Side-chain replacements in a minibinder against a MoaD/ThiS family protein

A tryptophan on a helix is the landmark of this binding site, offering a broad aromatic ring for a binder to settle against. Around it lie an arginine and a phenylalanine on loops, and valine and leucine side chains on strands. The target is a bacterial MoaD/ThiS family protein, and our binder is a 79-residue minibinder.

Target sequence: MVAAGKGMVRLEIVPWLTQPFGKEGTSRVILDEEVDGAISLGDFLTSLVHKYPAIGVAIVDLDAGELFEHVNVVHNDTVVGSHTALKERIQAGDSLVFLPAFSGG

Starting binder sequence: EGLLFDKLSDKELEEITRVGISYLIENGLITKKQEKYYFDLFFEILQDYKKYYKGVLEVDEMVANAFKAFVKFVKAQNQ

Computed backbone of the complex, before any changes:
């Protein structure tokens, strides 16, 4: 409906993954970050690593070009696995929740 | 057909968490002083799993995987 343009994307990182962020008083990290148009999750996270280096420790394996194998993302209620997640297209109004993957299924 | 994980009540998730934490304490993977910290953390992640992994896994499989993840996470914290 609304054309892709400038706006905010909400990242939520659940407590198991937030230790590298070093945040006191919170077990969960919530970030609201600006995007302009639609971009890949990979480009989005790469830009955010400069601002939040912990993303490169906890969430994305920059050397492999994937999320860490133990990390899934929920993009607007759709669970996306670590191997394909960086190809997701992100735009203003989107919600991203990073949480641990289960290997058994 | 088994019971799906997202159909568990919060009380059932709490009991699963308690069993897992007791296992960690009994096996020396965490101390009793760490019990509340890890209980709150694991209970919250199971609630996130219920919320976000709807219709995905049966209870027995999910519980087994959660316990493996609890052990792996705790060992990583102790590095």
């Amino acid at each position: 409906m609304v054309a892709a343009g400038k706006g905010m994307v909400r990242l939520e990182i659940v407590p198991w993954l937030t230790q590298p962020f070093g945040k006191e008083g919170t077990s969960r990290v919530i970030l609201d970050e600006e995007v302009d148009g639609a971009i890949s999750l990979g480009d989005f996270l790469t830009s955010l690593v400069h601002k939040y280096p912990a993303i490169g420790v906890a969430i994305v394996d920059l050397d492999a070009g994937e999320l860490f194998e133990h990390v899934n993302v929920v993009h607007n209620d759709t669970v996306v696995g670590s191997h394909t997640a960086l190809k997701e297209r992100i735009q203003a109004g989107d919600s991203l929740v990073f949480l641990p993957a289960f290997s058994g299924g | 057909e088994g019971l799906l994980f997202d159909k568990l009540s919060d009380k059932e998730l709490e009991e699963i968490t308690r069993v897992g934490i007791s296992y960690l304490i009994e096996n020396g993977l965490i101390t009793k002083k760490q019990e509340k910290y890890y209980f709150d953390l694991f209970f919250e992640i199971l609630q996130d799993y219920k919320k976000y992994y709807k219709g995905v896994l049966e209870v027995d499989e999910m519980v087994a995987n959660a316990f493996k993840a609890f052990v792996k996470f705790v060992k990583a914290q102790n590095q």

The binder meets the site with helix 2, helix 3 and the loop between them. Every structure and every effect on binding here is computed, and none is measured at the bench. Each design makes one or two replacements in the template, meaning the best binder so far.

1. Does a design with p.Asp48Ala and p.Ala66Ile retain, exceed or fall short of the starting template's binding? Prediction: It falls short. In the template, Asp48 on helix 2 rests against target Val14 and forms a salt bridge with target Arg28, while Ala66 on helix 3 touches target Phe102. The new design cannot be placed reliably on the target, so its contacts are unknown. Losing the charge pair is a plausible cause, but the two replacements are not separated here. We keep neither.

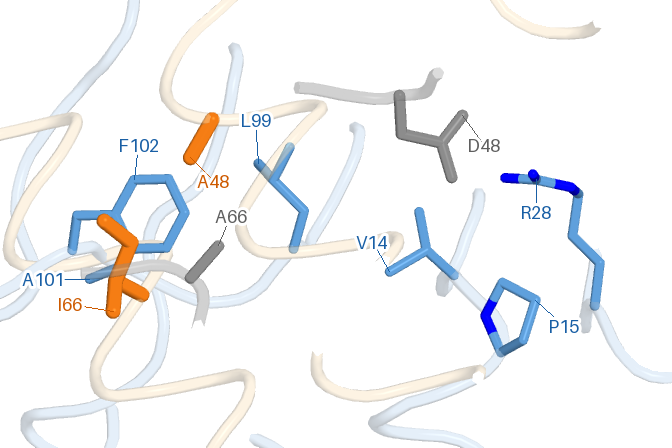
Close-up of p.Asp48Ala and p.Ala66Ile laid onto the template's pose, with old side chains gray, new ones orange, and target residues including Val14, Arg28 and Phe102 blue. These views use one predicted model apiece and draw its polar contacts as dashes; the discussion ignores those that don't recur across predictions.

2. Would p.Tyr52Asn count as an affinity-maturing change? Prediction: No, it erodes affinity. Binder Tyr52, on helix 2, lies across target Val74, Val97 and Leu99, a hydrophobic patch on the strands. Asparagine is short and polar, and presumably cannot cover that surface as a ring does, although there is no trustworthy pose to inspect. The tyrosine stays.

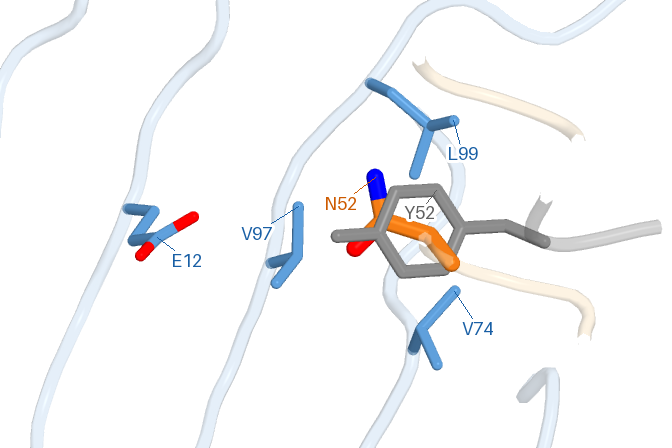
The replacement p.Tyr52Asn beside target Glu12, Val74, Val97 and Leu99.

3. Does binding rise after p.Ile45Met and p.Ala66Ile? Prediction: Yes, it rises. On helix 2, Ile45 touches target Trp16 and Pro100, whereas methionine keeps only the tryptophan. On helix 3, Ile66 gives up alanine's contact with target Phe102 and finds no consistent partner. Target Glu12 gains a hydrogen bond from binder Tyr52, but also comes near the like charge of binder Asp48. These mixed changes do not explain the gain, and neither replacement can claim it alone. Both enter the template.

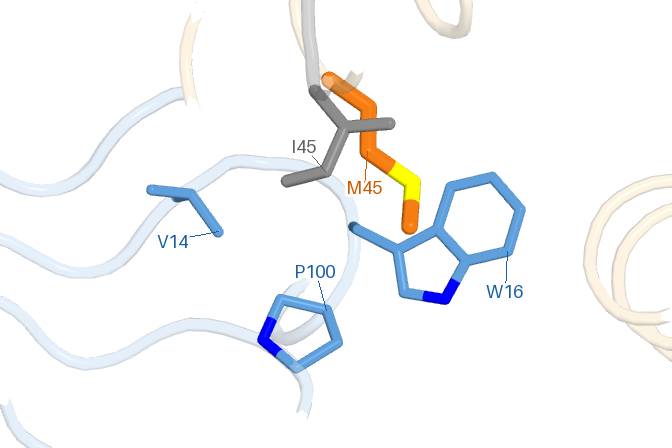
The replacement p.Ile45Met with target Val14, Trp16 and Pro100.

4. Would p.Tyr49Asn with p.Phe70Tyr help or hurt the interaction? Prediction: Hurt. Tyr49, on helix 2, hydrogen-bonds to the backbone of target Pro100 and Ala101 and leans on target Pro100 and Phe102. Asparagine preserves only the Phe102 contact. On helix 3, Phe70 sits against target Trp16, which the new tyrosine merely grazes. Either the shorter reach at 49 or the added hydroxyl at 70 could be responsible. The template is unchanged.

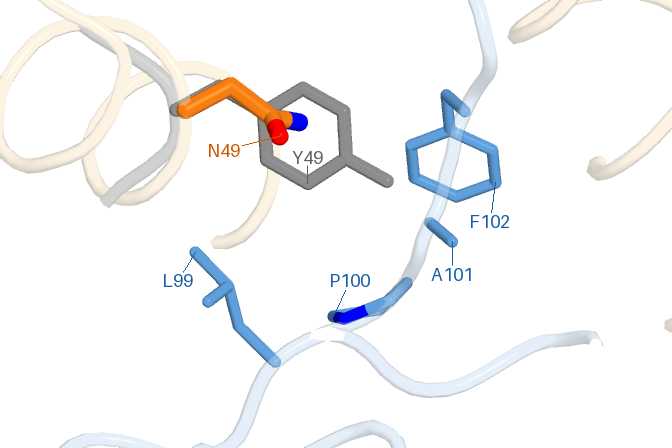
The replacement p.Tyr49Asn near target Leu99, Pro100, Ala101 and Phe102.

5. With p.Leu41Ile and p.Met45Thr, would the binder lose grip on the target? Prediction: No, its grip would tighten. Both positions lie on helix 2. Binder Leu41 touches target Pro15, while isoleucine meets target Trp16 and Thr26, and threonine at 45 keeps methionine's contact with Trp16. Binder Ala69 gains target Phe102, though binder Phe42 leaves Trp16. Binder Asp48 also draws away from target Glu12, so the compact, beta-branched pair may seat the helix with less repulsion. We carry both forward.

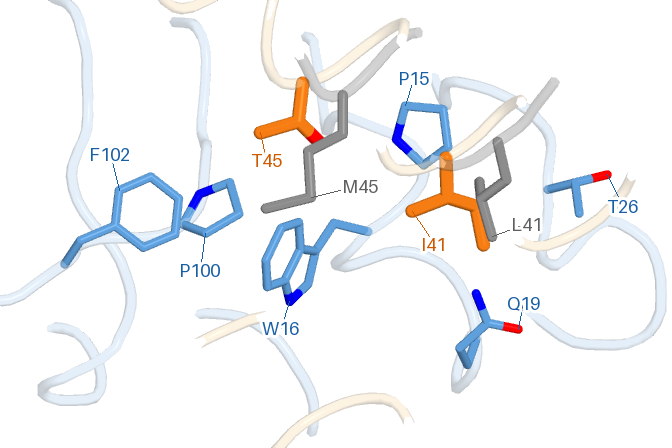
The replacements p.Leu41Ile and p.Met45Thr with target Pro15, Trp16, Thr26 and Pro100.

6. Does p.Tyr49Gly leave binding level with, above or below the template's? Prediction: Far below. Binder Tyr49 now hydrogen-bonds to the backbone of target Pro100 and rests on target Phe102, whereas glycine makes no lasting contact. Binder Tyr53 picks up those same partners, apparently without making good the loss. Removing the side chain probably leaves a gap, and glycine may also weaken helix 2. We keep Tyr49.

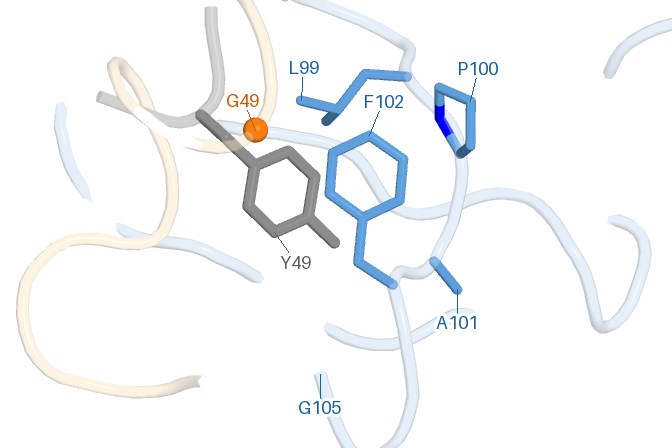
The replacement p.Tyr49Gly beside target Leu99, Pro100, Ala101 and Phe102.

7. Would you call p.Ala69Glu affinity-maturing? Prediction: Yes, it matures affinity by a wide margin. On helix 3, both alanine and glutamate touch target Trp16 and Phe102, and no salt bridge appears. The longer side chain may fill the space by these rings better, though the contacts do not show why its charge should suit. Elsewhere, binder Ile41, Phe42 and Tyr53 gain contacts with target Pro15, Trp16 and Phe102 respectively, suggesting a closer fit overall. Glu69 joins the template.

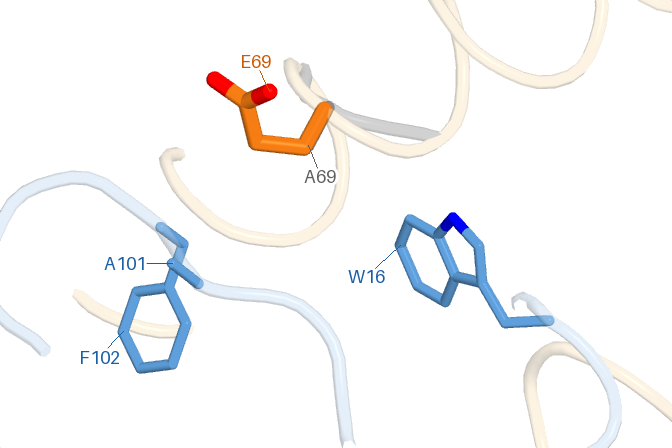
The replacement p.Ala69Glu with target Trp16, Ala101 and Phe102.

8. Does binding rise after p.Asp48Thr and p.Tyr49Phe? Prediction: No, it falls. Binder Thr48 keeps target Val14 and adds target Leu99, but offers target Arg28 a hydrogen bond in place of a salt bridge. Binder Phe49 still covers target Leu99 and Phe102 and touches target Pro100, yet has no hydroxyl to bond to that proline's backbone. Binder Tyr53 also loses its hydrogen bond to target Asn72. Extra nonpolar contact seems a poor exchange for these polar links, and we keep neither replacement.

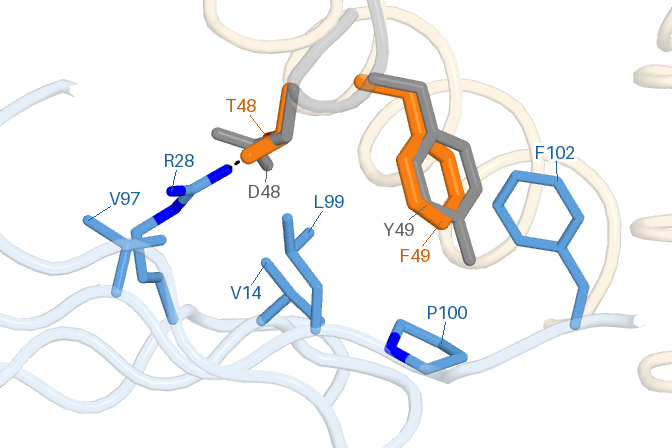
The replacements p.Asp48Thr and p.Tyr49Phe near target Val14, Arg28, Leu99, Pro100 and Phe102.

9. Would p.Ile41Leu together with p.Tyr49Val help or hurt? Prediction: Hurt, and badly. Leucine at binder position 41 holds on to target Pro15 but loses target Trp16. Valine at 49 retains target Phe102, without tyrosine's contact with target Leu99 or its bond to the Pro100 backbone. Valine is probably too short for this position, but the design cannot tell us how the loss divides between the replacements. The template stands.

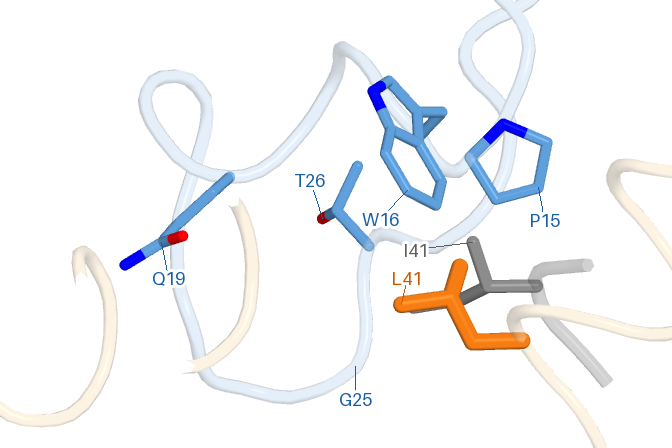
The replacement p.Ile41Leu with target Pro15, Trp16, Gln19 and Thr26.

10. Would a p.Tyr52Gly design lose grip on the target? Prediction: Yes, its grip would loosen sharply. The ring of binder Tyr52 covers target Val74 and Val97. Glycine abandons both and instead makes a main-chain hydrogen bond with the backbone of target Val79. Taken with the asparagine of design 2, this suggests that the patch needs a large side chain to bury it. Tyr52 remains.

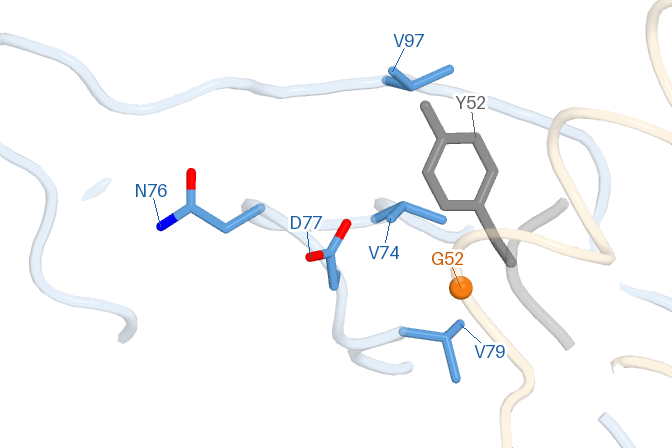
The replacement p.Tyr52Gly beside target Val74, Val79 and Val97.

11. Does binding rise after p.Glu44Met? Prediction: No, it falls steeply. Glu44, on helix 2, lies against target Pro15 and forms a salt bridge with target Arg28. Methionine has similar reach and keeps the proline contact, but carries no charge, which points to the salt bridge as the important loss. Binder Tyr37, Ile41 and Phe42 also slip off target Thr26, Pro15 and Trp16 respectively. We keep the glutamate.

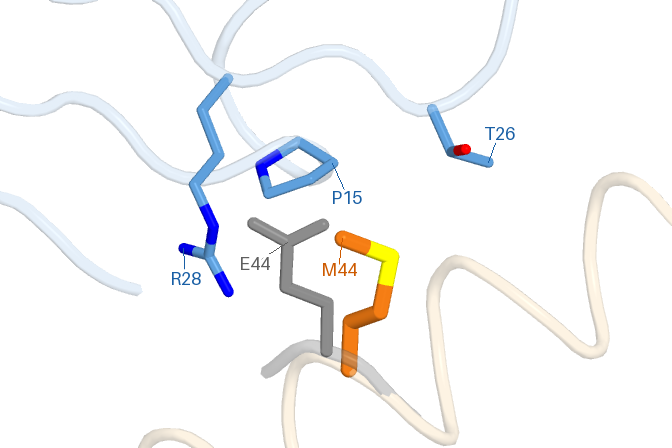
The replacement p.Glu44Met near target Pro15, Thr26 and Arg28.

12. Does p.Glu44Met combined with p.Tyr53Ser retain, exceed or fall short of the template's binding? Prediction: It falls far short. From the binder's loop, Tyr53 hydrogen-bonds to target Asn72 and the backbone of target Gly105, and nestles among target Val79, Leu99, Phe102 and Gly105. Serine could hardly span these, and methionine at 44 cannot pair with target Arg28. No dependable pose emerges, and since p.Glu44Met is already costly alone, serine's share is unknown. Neither is adopted.

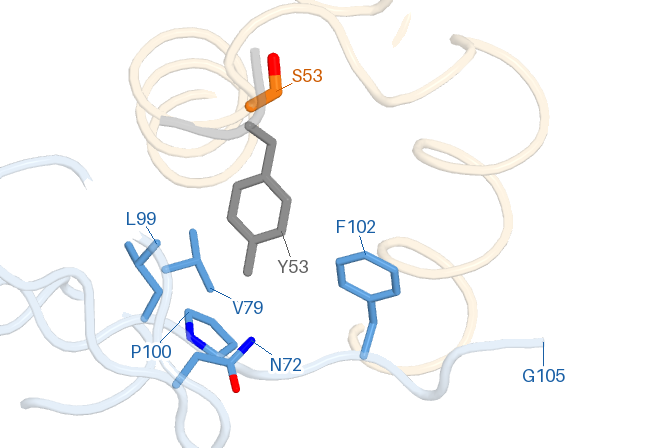
The replacement p.Tyr53Ser with target Asn72, Val79, Leu99, Phe102 and Gly105.

13. Is p.Ile41Leu by itself an affinity-maturing change? Prediction: No, it erodes affinity severely. Both isomers touch target Pro15 and Trp16, so the local contacts do not explain the result. Farther off, binder Phe42, Thr45 and Tyr53 lose target Trp16, Pro100 and Phe102 respectively. Where the side chain branches may therefore influence how the whole helix sits, and position 41 could have contributed to the outcomes of designs 5 and 9. Isoleucine stays.

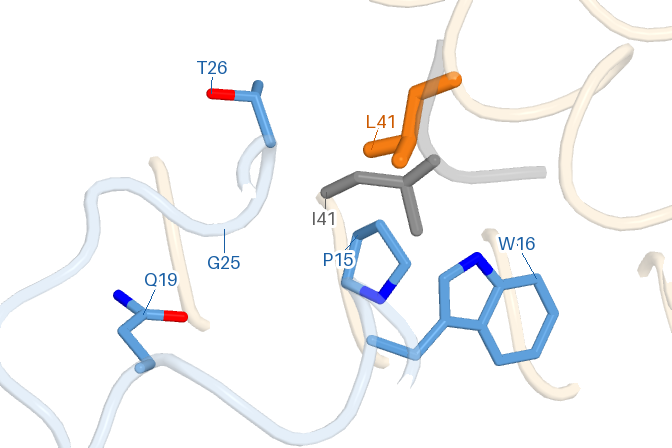
The replacement p.Ile41Leu beside target Pro15, Trp16, Gly25 and Thr26.

14. Would p.Thr45Met with p.Leu57Gly help or hurt the interaction? Prediction: Hurt, by a lot. Binder Thr45 touches target Trp16 and Pro100, and methionine again reaches only the tryptophan. In the binder's loop, glycine removes Leu57's contact with target Phe102. The binder shifts on the target, and target Glu12 once more bonds to binder Tyr52 while lying near binder Asp48. That arrangement also accompanies Met45 in design 3, hinting that methionine promotes it, but the missing leucine may matter too. We adopt neither.

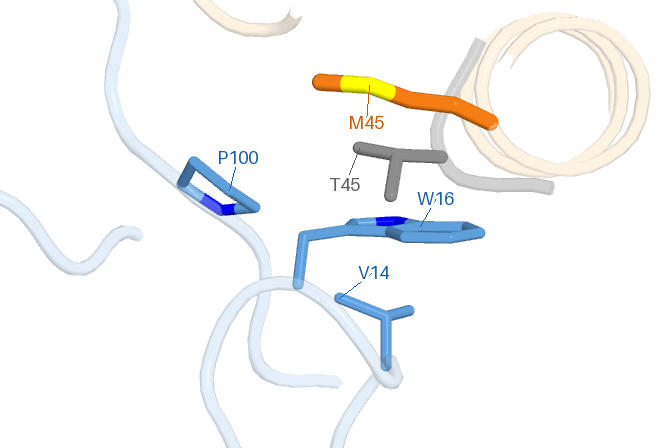
The replacement p.Thr45Met near target Val14, Trp16 and Pro100.

15. If we make p.Phe70Ile, does the binder lose grip? Prediction: Yes, its grip loosens greatly. From helix 3, isoleucine still touches target Trp16, as phenylalanine does. However, binder Tyr53 no longer rests on target Phe102 and Gly105, nor binder Asn65 on target Ser103. A flat ring may fit the tryptophan in a way that a branched aliphatic group cannot, helping to position the rest of the interface. Phe70 is retained.

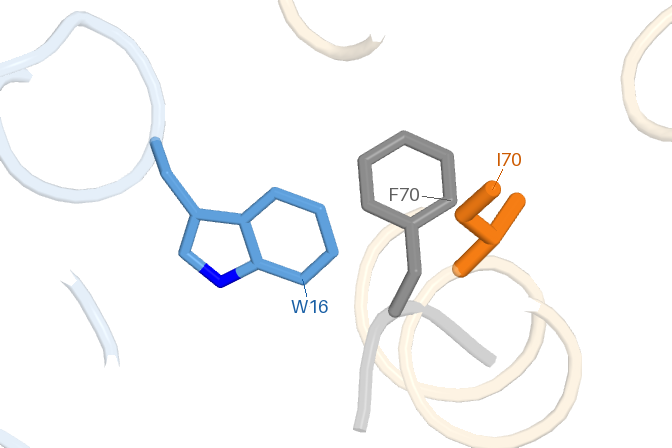
The replacement p.Phe70Ile with target Trp16.

16. With p.Glu44Asp and p.Asp48Gln, does binding match, exceed or trail the template's? Prediction: It trails by a long way. Binder Asp44 preserves glutamate's contact with target Pro15 and its salt bridge to target Arg28. Binder Gln48 keeps target Val14 and adds target Leu99, but forfeits aspartate's bridge to Arg28. Binder Leu57 also leaves target Phe102. The lost charge at 48 is a likely cause, consistent with designs 1 and 8, though the shorter acid at 44 may contribute. The template is unchanged.

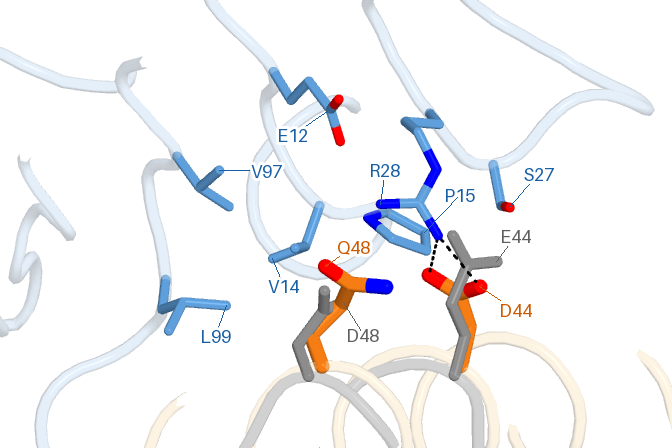
The replacements p.Glu44Asp and p.Asp48Gln with target Val14, Pro15, Arg28 and Leu99.

The best binder overall is design 7, which differs from the start by p.Leu41Ile, p.Ile45Thr, p.Ala66Ile and p.Ala69Glu. It is predicted to bind far better than the starting binder, and its interface is modelled with confidence.

Final binder sequence: EGLLFDKLSDKELEEITRVGISYLIENGLITKKQEKYYFDIFFETLQDYKKYYKGVLEVDEMVANIFKEFVKFVKAQNQ

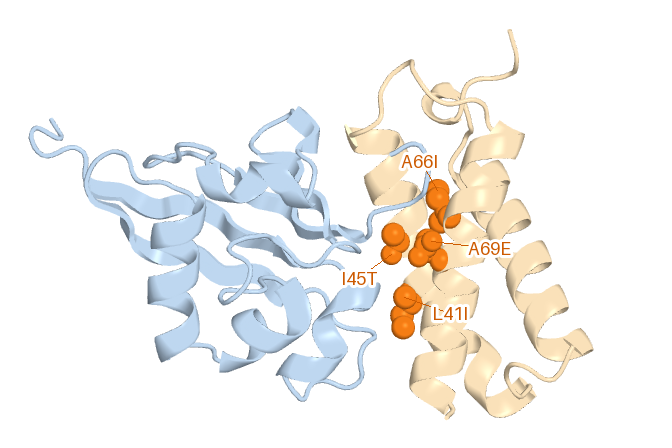
The whole final complex, with the target pale blue, the binder pale orange, and side chains that differ from the start as orange spheres.

What, then, does this target want from a binder? Around target Trp16, the predictions favor closely fitted shapes: isoleucine over leucine at binder position 41, phenylalanine over isoleucine at 70, and glutamate over alanine at 69, where the side chain also meets target Phe102. Binder Thr45 and Ile66 belong to this cluster, though neither is tested alone.

Facing target Arg28, they favor acids at binder positions 44 and 48, with direct evidence for Glu44 and only paired replacements supporting Asp48. Across the target's strands and the loop that follows, they favor the binder's tyrosines: Tyr49 to reach the backbone of target Pro100, Tyr52 to cover target Val74 and Val97, and, less certainly, Tyr53 to bond with target Asn72. They argue against neutralizing those acids, shrinking those rings, or assuming that similar hydrophobic side chains are interchangeable beside the target's tryptophan.